# Designing an antibody against a plastocyanin/azurin family protein

The target is a copper-binding protein of the plastocyanin/azurin family, from Pseudomonadota. Its binding site spans strands and loops rich in aromatic and charged residues.

Target sequence: MLNKSITIFIAFLLSLSASANEMANVSIKKFEFIPKEITVKKGTKIRWTNNEKRQYHNVWFEEQGVPEPDYFFPEEYFEMEFNEVGTFPYRCGPHPKMTGVVIVTD

Starting antibody Fv: VH: EVQLVESGGGLVQPGGSLRLSCAASGFTEGGGRMNWVRQAPGKGLEWVANIYGSEGTTYYVDSVRGRFTISRDNAKNSLYLQMNSLRAEDTAVYYCARFERGIIYGTTTEKTYWGQGTLVTVSS VL: DIQMTQSPSTLSASVGDRVTITCRASQSGIMRLAWYQQKPRKAPKLLIYKASTLQSGVPSRFSGSGSGTEFTLTISSLQPDDFATYYCQQYNITSITFGGGTKVEIK

This is the structural model for those sequences.
Amino acid sequence: MLNKSITIFIAFLLSLSASANEMANVSIKKFEFIPKEITVKKGTKIRWTNNEKRQYHNVWFEEQGVPEPDYFFPEEYFEMEFNEVGTFPYRCGPHPKMTGVVIVTD
Amino acid sequence: EVQLVESGGGLVQPGGSLRLSCAASGFTEGGGRMNWVRQAPGKGLEWVANIYGSEGTTYYVDSVRGRFTISRDNAKNSLYLQMNSLRAEDTAVYYCARFERGIIYGTTTEKTYWGQGTLVTVSS
Amino acid sequence: DIQMTQSPSTLSASVGDRVTITCRASQSGIMRLAWYQQKPRKAPKLLIYKASTLQSGVPSRFSGSGSGTEFTLTISSLQPDDFATYYCQQYNITSITFGGGTKVEIK
């Protein structure tokens, strides 16, 4: 069930780009997602920005059954639109103790 | 739209100095790292330096380390390359380049932006 | 720094030919590998990134492959517009290195 929701998010990213202007931000620094827990309304785009000096990371919603995404370097970003209400834990692939959570509300 | 414009090139004697400037405009996206890339006449591309991050982290190709300094002024959207102790082998067209990379869930997007270049000639 | 050795330096081919250009890294640990096309008096144009991902708007006759220390750019059927110089590029957090270039000339 949740895997279908993440697939829908991926499919709708292209179709919903014109309808969503809100952006929330998560910073990555010292092997932490900041904030670790973020709550957003349905339709919000979240941008993770790598603010490390020399370390690459990714943002992997592994529990949703999606493939591990590419790494991004300092000053680069990962972005995702959230179109389903729910709770979505994630982690960095290479750093399993680096965890975070997105909570999507109406 | 998006534009990078270099200036400050010219003729200089060995041992001399020049300061290159790059004016950036029209950029609305994050995820870009600013670079200088040079190309000697009839030769290939050589990356020279970059600067990124809030702390201004810099890296240089070995042949210019200690002689060149990359810097920026975010208020003016400008990138600089201070070139000291110039040598004949520094003769090149110098490009300002912005390499942007973002990952929109499941899809990597890369964009590169280049200026027109400014010629630096180091000759006695 | 990682050195990128590109071969051949010059290549003569006819329209319709399959063209292969290779790039070899001096050591492992390449994080990103890209291919650029450059025409005279123009800035380089990105063709391929992540070793094999085709940039938007680039014709499908271009392809990239390889991993580790050896990478290739292939043009499956050379067209007149493909007469240019091609560069590989490795991109790491601390450095960016271009290959020496391959000039593709029409025979």
């Amino acid at each position: 069930m949740l895997n279908k929701s993440i697939t829908i998010f991926i499919a709708f990213l292209l179709s919903l780009s014109a309808s969503a202007n809100e952006m929330a931000n998560v910073s990555i620094k010292k092997f932490e997602f900041i904030p670790k827990e973020i709550t957003v309304k349905k339709g919000t785009k979240i941008r993770w920005t790598n603010n490390e000096k020399r370390q690459y990371h990714n943002v992997w919603f592994e529990e949703q059954g999606v493939p591990e995404p590419d790494y991004f370097f300092p000053e680069e970003y990962f972005e995702m639109e959230f179109n389903e209400v729910g709770t979505f834990p994630y982690r960095c692939g290479p750093h399993p103790k680096m965890t975070g959570v997105v909570i999507v509300t109406d | 739209e998006v534009q990078l414009v270099e200036s400050g090139g010219g003729l200089v004697q060995p041992g001399g100095s020049l300061r290159l400037s790059c004016a950036a405009s029209g950029f609305t996206e994050g995820g870009g790292r600013m670079n200088w890339v040079r190309q000697a006449p009839g030769k290939g591309l050589e990356w020279v330096a970059n600067i990124y991050g809030s702390e201004g982290t810099t890296y240089y190709v070995d042949s210019v380390r200690g002689r060149f300094t990359i810097s920026r002024d975010n208020a003016k959207n400008s990138l600089y390359l201070q070139m000291n102790s110039l040598r004949a082998e520094d003769t090149a067209v110098y490009y300002c380049a912005r390499f942007e990379r973002g990952i929109i869930y499941g899809t990597t997007t890369e964009k590169t932006y280049w200026g027109q270049g400014t010629l630096v000639t180091v000759s006695s | 720094d990682i050195q990128m050795t590109q071969s051949p330096s010059t290549l003569s081919a006819s329209v319709g030919d399959r063209v292969t250009i290779t790039c070899r890294a001096s050591q492992s640990g390449i994080m990103r590998l890209a291919w650029y096309q450059q025409k005279p008096r123009k800035a380089p144009k990105l063709l391929i990134y992540k070793a094999s991902t085709l940039q938007s708007g680039v014709p499908s006759r271009f392809s990239g492959s390889g991993s580790g220390t050896e990478f290739t750019l292939t043009i499956s059927s050379l067209q007149p517009d493909d007469f240019a110089t091609y560069y590989c590029q490795q991109y790491n957090i601390t450095s960016i290195t271009f290959g020496g270039g391959t000039k593709v000339e029409i025979k």

All structures and binding outcomes here come from computation, not measurement. Numbering is sequential along each chain. Residues marked VH or VL belong to the antibody, and unmarked ones to the target. Each candidate is compared with the template, the best design so far.

## Candidate 1

Q: Should I expect VH Y105L to leave binding intact, or change it?

A: Leave it intact, by prediction, so the template stays. In CDR-H3, VH Tyr105 packs against Val66, Phe78 and Met80. Leucine loses that packing but keeps the backbone hydrogen bond with Glu79, suggesting that the ring is dispensable.

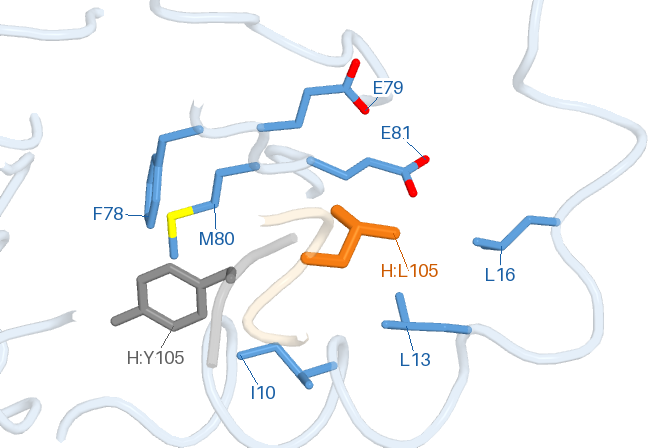
VH Y105L near Phe78, Glu79 and Met80, with the old side chain gray, the new one orange and target residues blue. These views use one predicted model apiece and draw its polar contacts as dashes; the discussion ignores those that don't recur across predictions.

## Candidate 2

Q: Is the variant with VH Y52I, Y59L, G102Q and Y105A expected to keep, gain or lose binding?

A: Likely to gain binding, and it becomes the template. In CDR-H2, VH Ile52 still packs against Pro74 and Glu75 but loses tyrosine's hydrogen bond to the Lys53 backbone, while VH Leu59 trades a hydrogen bond to Arg54 for packing.

In CDR-H3, VH Gln102 rests against Tyr77, which glycine only grazed, and VH Ala105 keeps the backbone bond with Glu79. Framework VH Arg72 gains a salt bridge with Glu75, and VL Met31 reaches Tyr71. No single substitution can be credited.

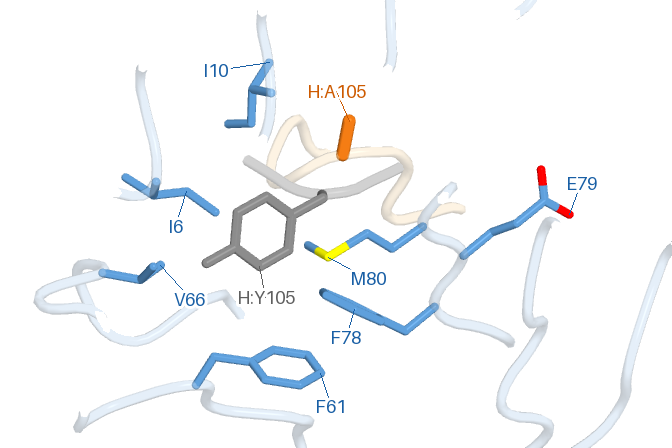
VH Y105A near Val66, Phe78, Glu79 and Met80.

## Candidate 3

Q: Are VH T58N, L59Q and R101P with VL I93L likely to make the binder stickier?

A: No, likely less sticky. VH Asn58 loses a backbone hydrogen bond to Arg54, and VH Gln59 hardly reaches that residue. VH Pro101 still packs against Glu76 but cannot donate arginine's hydrogen bond to the Tyr71 backbone. In CDR-L3, VL Leu93 keeps its packing and adds Gln55.

Elsewhere, bonds to Glu75 and the Tyr77 backbone disappear. These polar losses may together explain the decline.

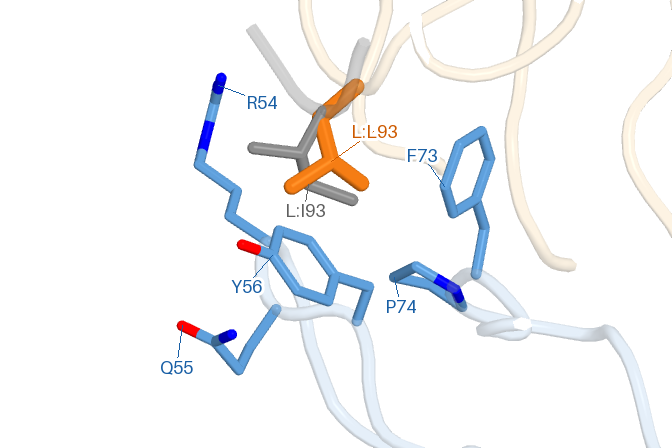
VL I93L near Arg54, Gln55, Tyr56, Phe73 and Pro74.

## Candidate 4

Q: Should I expect VH I103V with VL N92R to leave binding intact, or change it?

A: Change it for the worse, in the prediction. VH Ile103 packs against Asp70, Phe72 and Phe78; the shorter valine reaches only Phe78, though backbone bonds with Tyr77 and Glu79 survive. VL position 92 only brushes Phe73 either way, and VL Ile93 gains Tyr56. The lost packing is a plausible cause, but this pair cannot establish it.

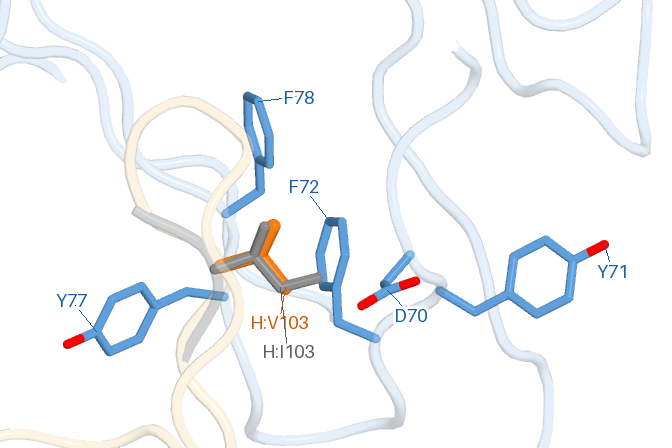
VH I103V near Asp70, Phe72 and Phe78.

## Candidate 5

Q: Is the variant with VH F99A and VL R32L expected to keep, gain or lose binding?

A: Likely to lose binding, by a wide margin. In CDR-L1, VL Arg32 packs against Phe73 and forms a salt bridge with Glu76, which leucine cannot do. VH Phe99 has no stable target contact but might support CDR-H3. The variant cannot be placed reliably on the target, so its contacts are unknown and either substitution could be responsible.

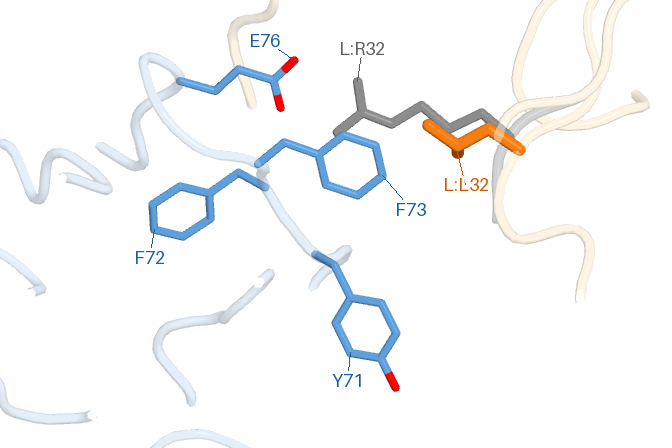
VL R32L near Phe73 and Glu76, with the variant overlaid on the template's pose.

## Candidate 6

Q: Are VH T57P and T108Q likely to make the binder stickier?

A: No, likely far less sticky. VH Pro57 packs against Lys53 and Arg54, which threonine only skimmed. In CDR-H3, VH Gln108 still touches Asp70 but loses threonine's hydrogen bond to it, and the VH Arg72 bridge to Glu75 goes too. The missing hydroxyl or proline's backbone constraint could be at fault.

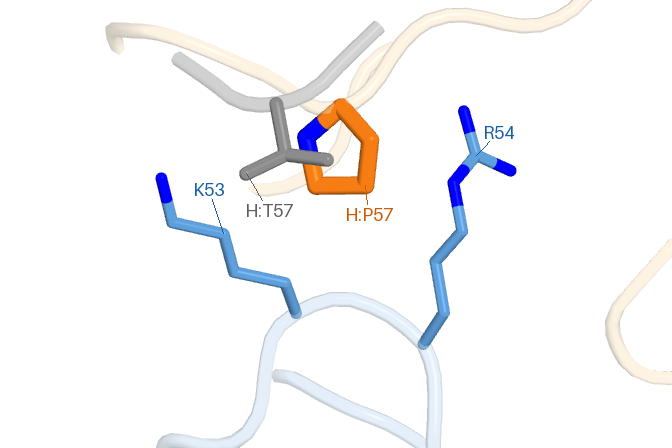
VH T57P near Lys53 and Arg54.

## Candidate 7

Q: Should I expect VH I103V alone to leave binding intact, or change it?

A: Change it for the worse, as modelled. Valine again keeps the backbone bonds and Phe78 but loses Asp70 and Phe72. Isoleucine's extra carbon appears to fill useful space, and this substitution could account for the decline in candidate 4.

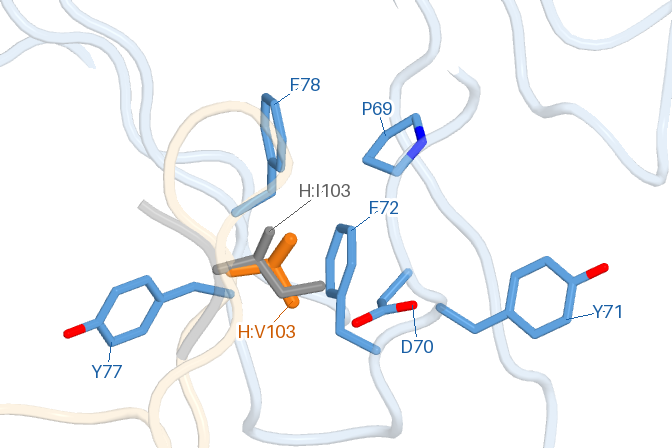
VH I103V near Asp70, Phe72, Tyr77 and Phe78.

## Candidate 8

Q: Is the variant with VH G31S and VL M31F expected to keep, gain or lose binding?

A: Likely to lose binding. In CDR-H1, serine loses the backbone hydrogen bond between VH Gly31 and Glu75. VL Met31 nestles against Tyr56, Tyr71 and Phe73, whereas phenylalanine makes no lasting contact, perhaps because a rigid ring fits less readily. Either loss could matter, and new VH Arg101 salt bridges with Asp70 and Glu76 do not compensate.

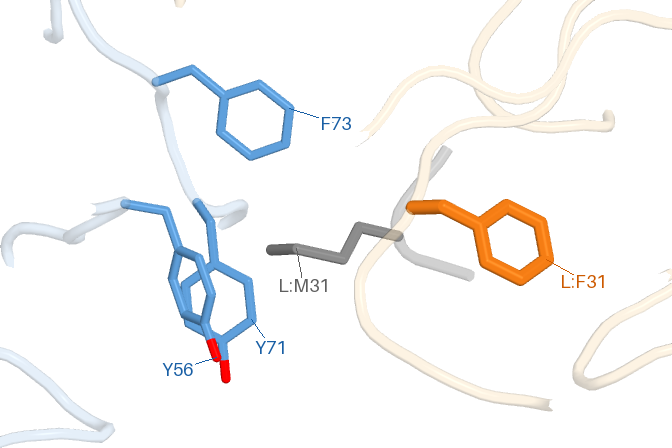
VL M31F near Tyr56, Tyr71 and Phe73.

## Candidate 9

Q: Are VH G30Q and L59R likely to make the binder stickier?

A: Yes, likely stickier, and this becomes the template. The local contacts do not explain it: VH Gln30 loses glycine's faint touch on Glu75 and Tyr77, and VH Arg59 replaces packing with a like charge near Arg54.

Changes elsewhere may contribute. VH Arg33 gains a hydrogen bond to the Pro74 backbone, the VH Arg101 backbone bonds to Glu76, and VL Ile93 exchanges Pro74 for Tyr56. However, VH Gly53 and VH Arg72 release Glu75.

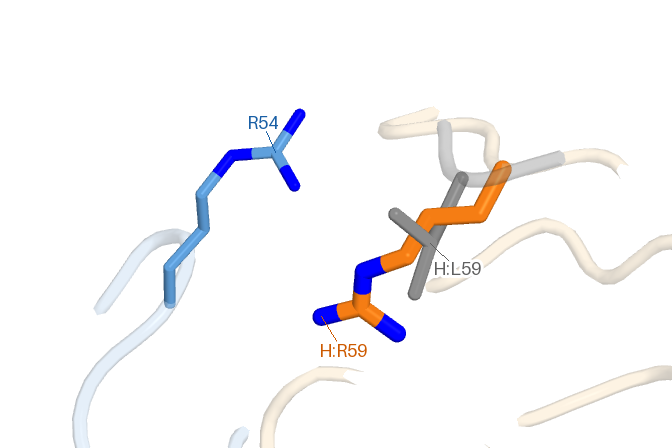
VH L59R near Arg54.

## Candidate 10

Q: Should I expect VH T57E to leave binding intact, or change it?

A: Change it for the better, by prediction, giving a new template. Threonine only grazed Lys53, whereas glutamate packs against Arg54 and forms a salt bridge with it. The negative charge suits this basic loop and may ease repulsion from VH Arg59. VH Gly53 and VH Arg72 also regain their bonds to Glu75.

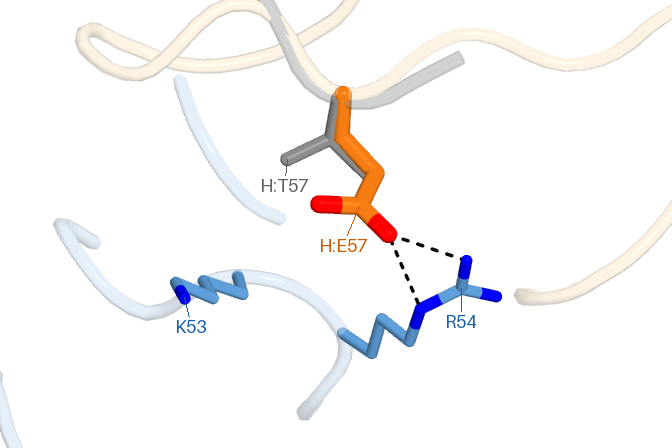
VH T57E near Lys53 and Arg54.

## Candidate 11

Q: Is the VH T107E variant expected to keep, gain or lose binding?

A: Likely to lose binding, and heavily. Neither side chain contacts the target consistently at this CDR-H3 position, and only VL Ile93's packing against Tyr56 is lost. The contacts do not explain so large a drop. Glutamate might disturb the loop or be repelled by the acidic surface it approaches.

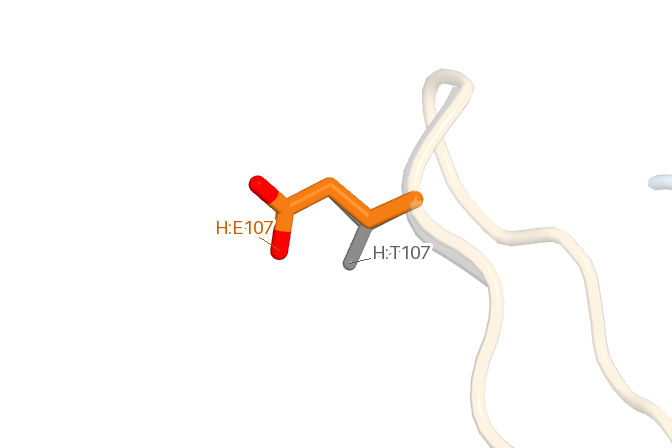
VH T107E, with no target residue near enough to draw.

## Candidate 12

Q: Is VL R32V likely to make the binder stickier?

A: No, likely far less sticky. Valine keeps the packing against Phe73 but loses the salt bridge with Glu76. VH Arg101 bridges to Glu76 instead while losing its backbone bond there, and VH Arg33 and VH Glu57 lose some packing. A long, positive side chain seems important here, consistent with candidate 5.

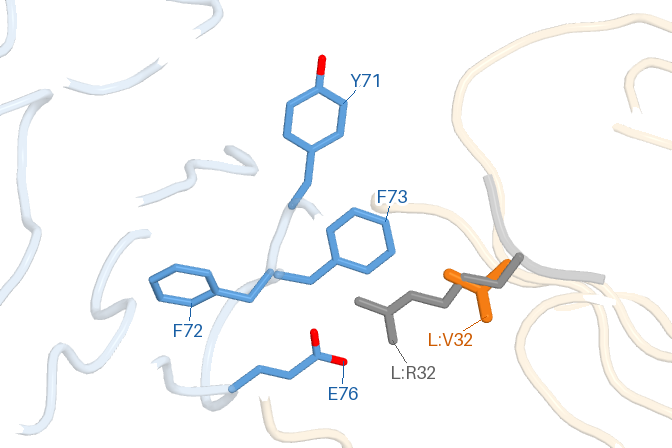
VL R32V near Phe73 and Glu76.

## Candidate 13

Q: Should I expect VL N92M to leave binding intact, or change it?

A: Change it for the worse, as computed. Methionine, like asparagine, only brushes Phe73. VL Ile93 gains Pro74, and VH Arg72 loses its bridge to Glu75. These shifts offer no clear explanation, although asparagine may help shape CDR-L3.

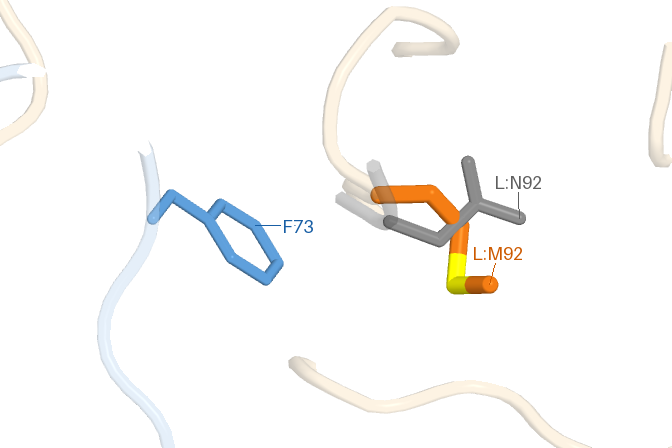
VL N92M near Phe73.

## Candidate 14

Q: Is the VH E29D variant expected to keep, gain or lose binding?

A: Likely to keep it, so the template stays. In CDR-H1, the shorter aspartate loses glutamate's salt bridge with Arg47. Bonds from VH Gly32, VH Gly53 and VH Arg72 to Glu75 also vanish, suggesting that these contacts are not essential.

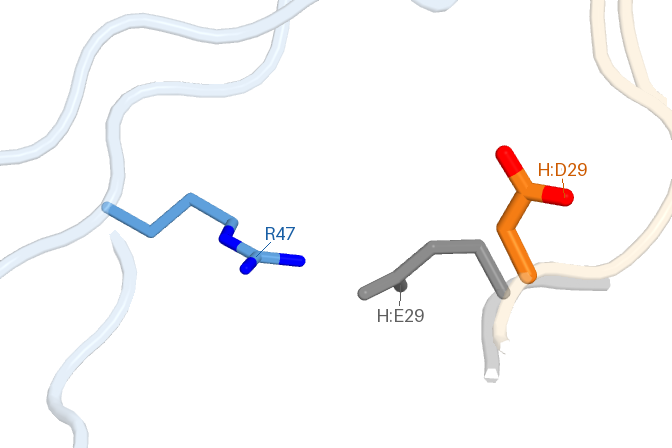
VH E29D near Arg47.

## Candidate 15

Q: Are VH R33E, I104L and G106T with VL Y91W likely to make the binder stickier?

A: No, likely much less sticky. In CDR-H1, VH Arg33 packs against Phe73 and Glu76 and bonds to the Pro74 backbone; glutamate instead puts a like charge near Glu76. VH Leu104 gains packing against Glu79, VH Thr106 loses a faint touch on Phe78, and VL Trp91 largely gives up tyrosine's contact with Phe73.

Bonds to Glu75 and Lys53 disappear, while others form with Glu76 and Tyr71. Charge reversal is a plausible culprit, but it is not isolated.

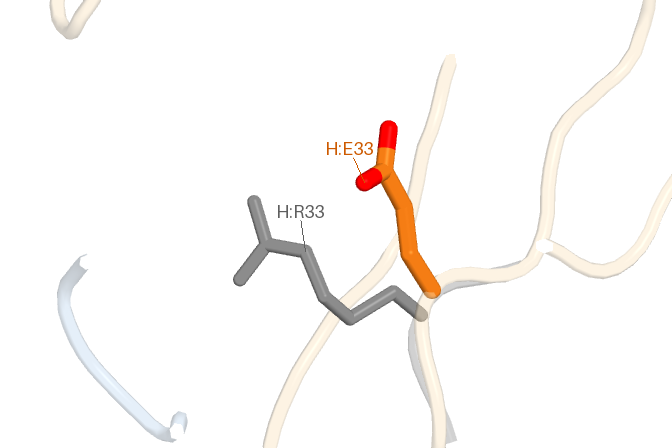
VH R33E, with the template overlaid on the new pose and no target residue near enough to draw.

## What this target wants

The best design is candidate 10, carrying VH G30Q, Y52I, T57E, Y59R, G102Q and Y105A. It is predicted to bind far better than the start, with a confidently modelled interface.

Final sequence: VH: EVQLVESGGGLVQPGGSLRLSCAASGFTEQGGRMNWVRQAPGKGLEWVANIIGSEGETRYVDSVRGRFTISRDNAKNSLYLQMNSLRAEDTAVYYCARFERQIIAGTTTEKTYWGQGTLVTVSS VL: DIQMTQSPSTLSASVGDRVTITCRASQSGIMRLAWYQQKPRKAPKLLIYKASTLQSGVPSRFSGSGSGTEFTLTISSLQPDDFATYYCQQYNITSITFGGGTKVEIK

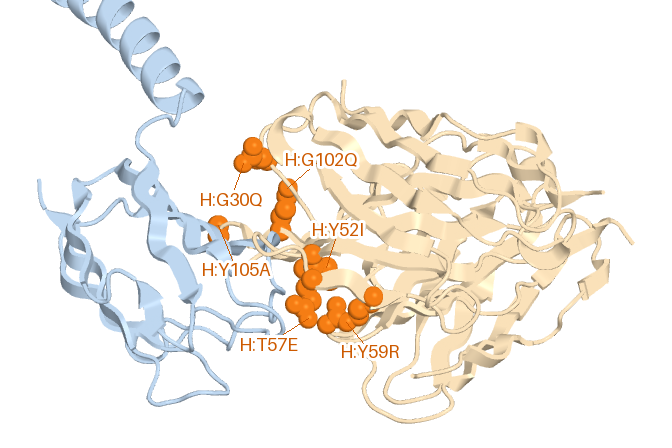
The final complex, with the target pale blue, the binder pale orange and side chains that differ from the start as orange spheres.

The predictions favor a CDR-H3 whose backbone pairs with the target strand at Tyr77 and Glu79. VH position 103 prefers isoleucine to valine, apparently to reach Asp70 and Phe72, while VH position 105 tolerates smaller side chains. Charges matched to the local surface are also favored: VL Arg32 for Glu76 and VH Glu57 for Arg54.

With less direct evidence, the predictions support keeping VH Arg33 and VH Arg101 near Glu76, and the hydrogen bond from VH Thr108 to Asp70. The same goes for flexible VL Met31, aromatic VL Tyr91 and hydrophobic VL Ile93 around Phe73. The VH Glu29 bridge to Arg47 seems optional.

The predictions argue against shortening VH Ile103, removing the charge of VL Arg32, or putting glutamate at VH position 107 and possibly 33. Little contact with the target does not make a position free to change, as VH Thr107 and VL Asn92 suggest.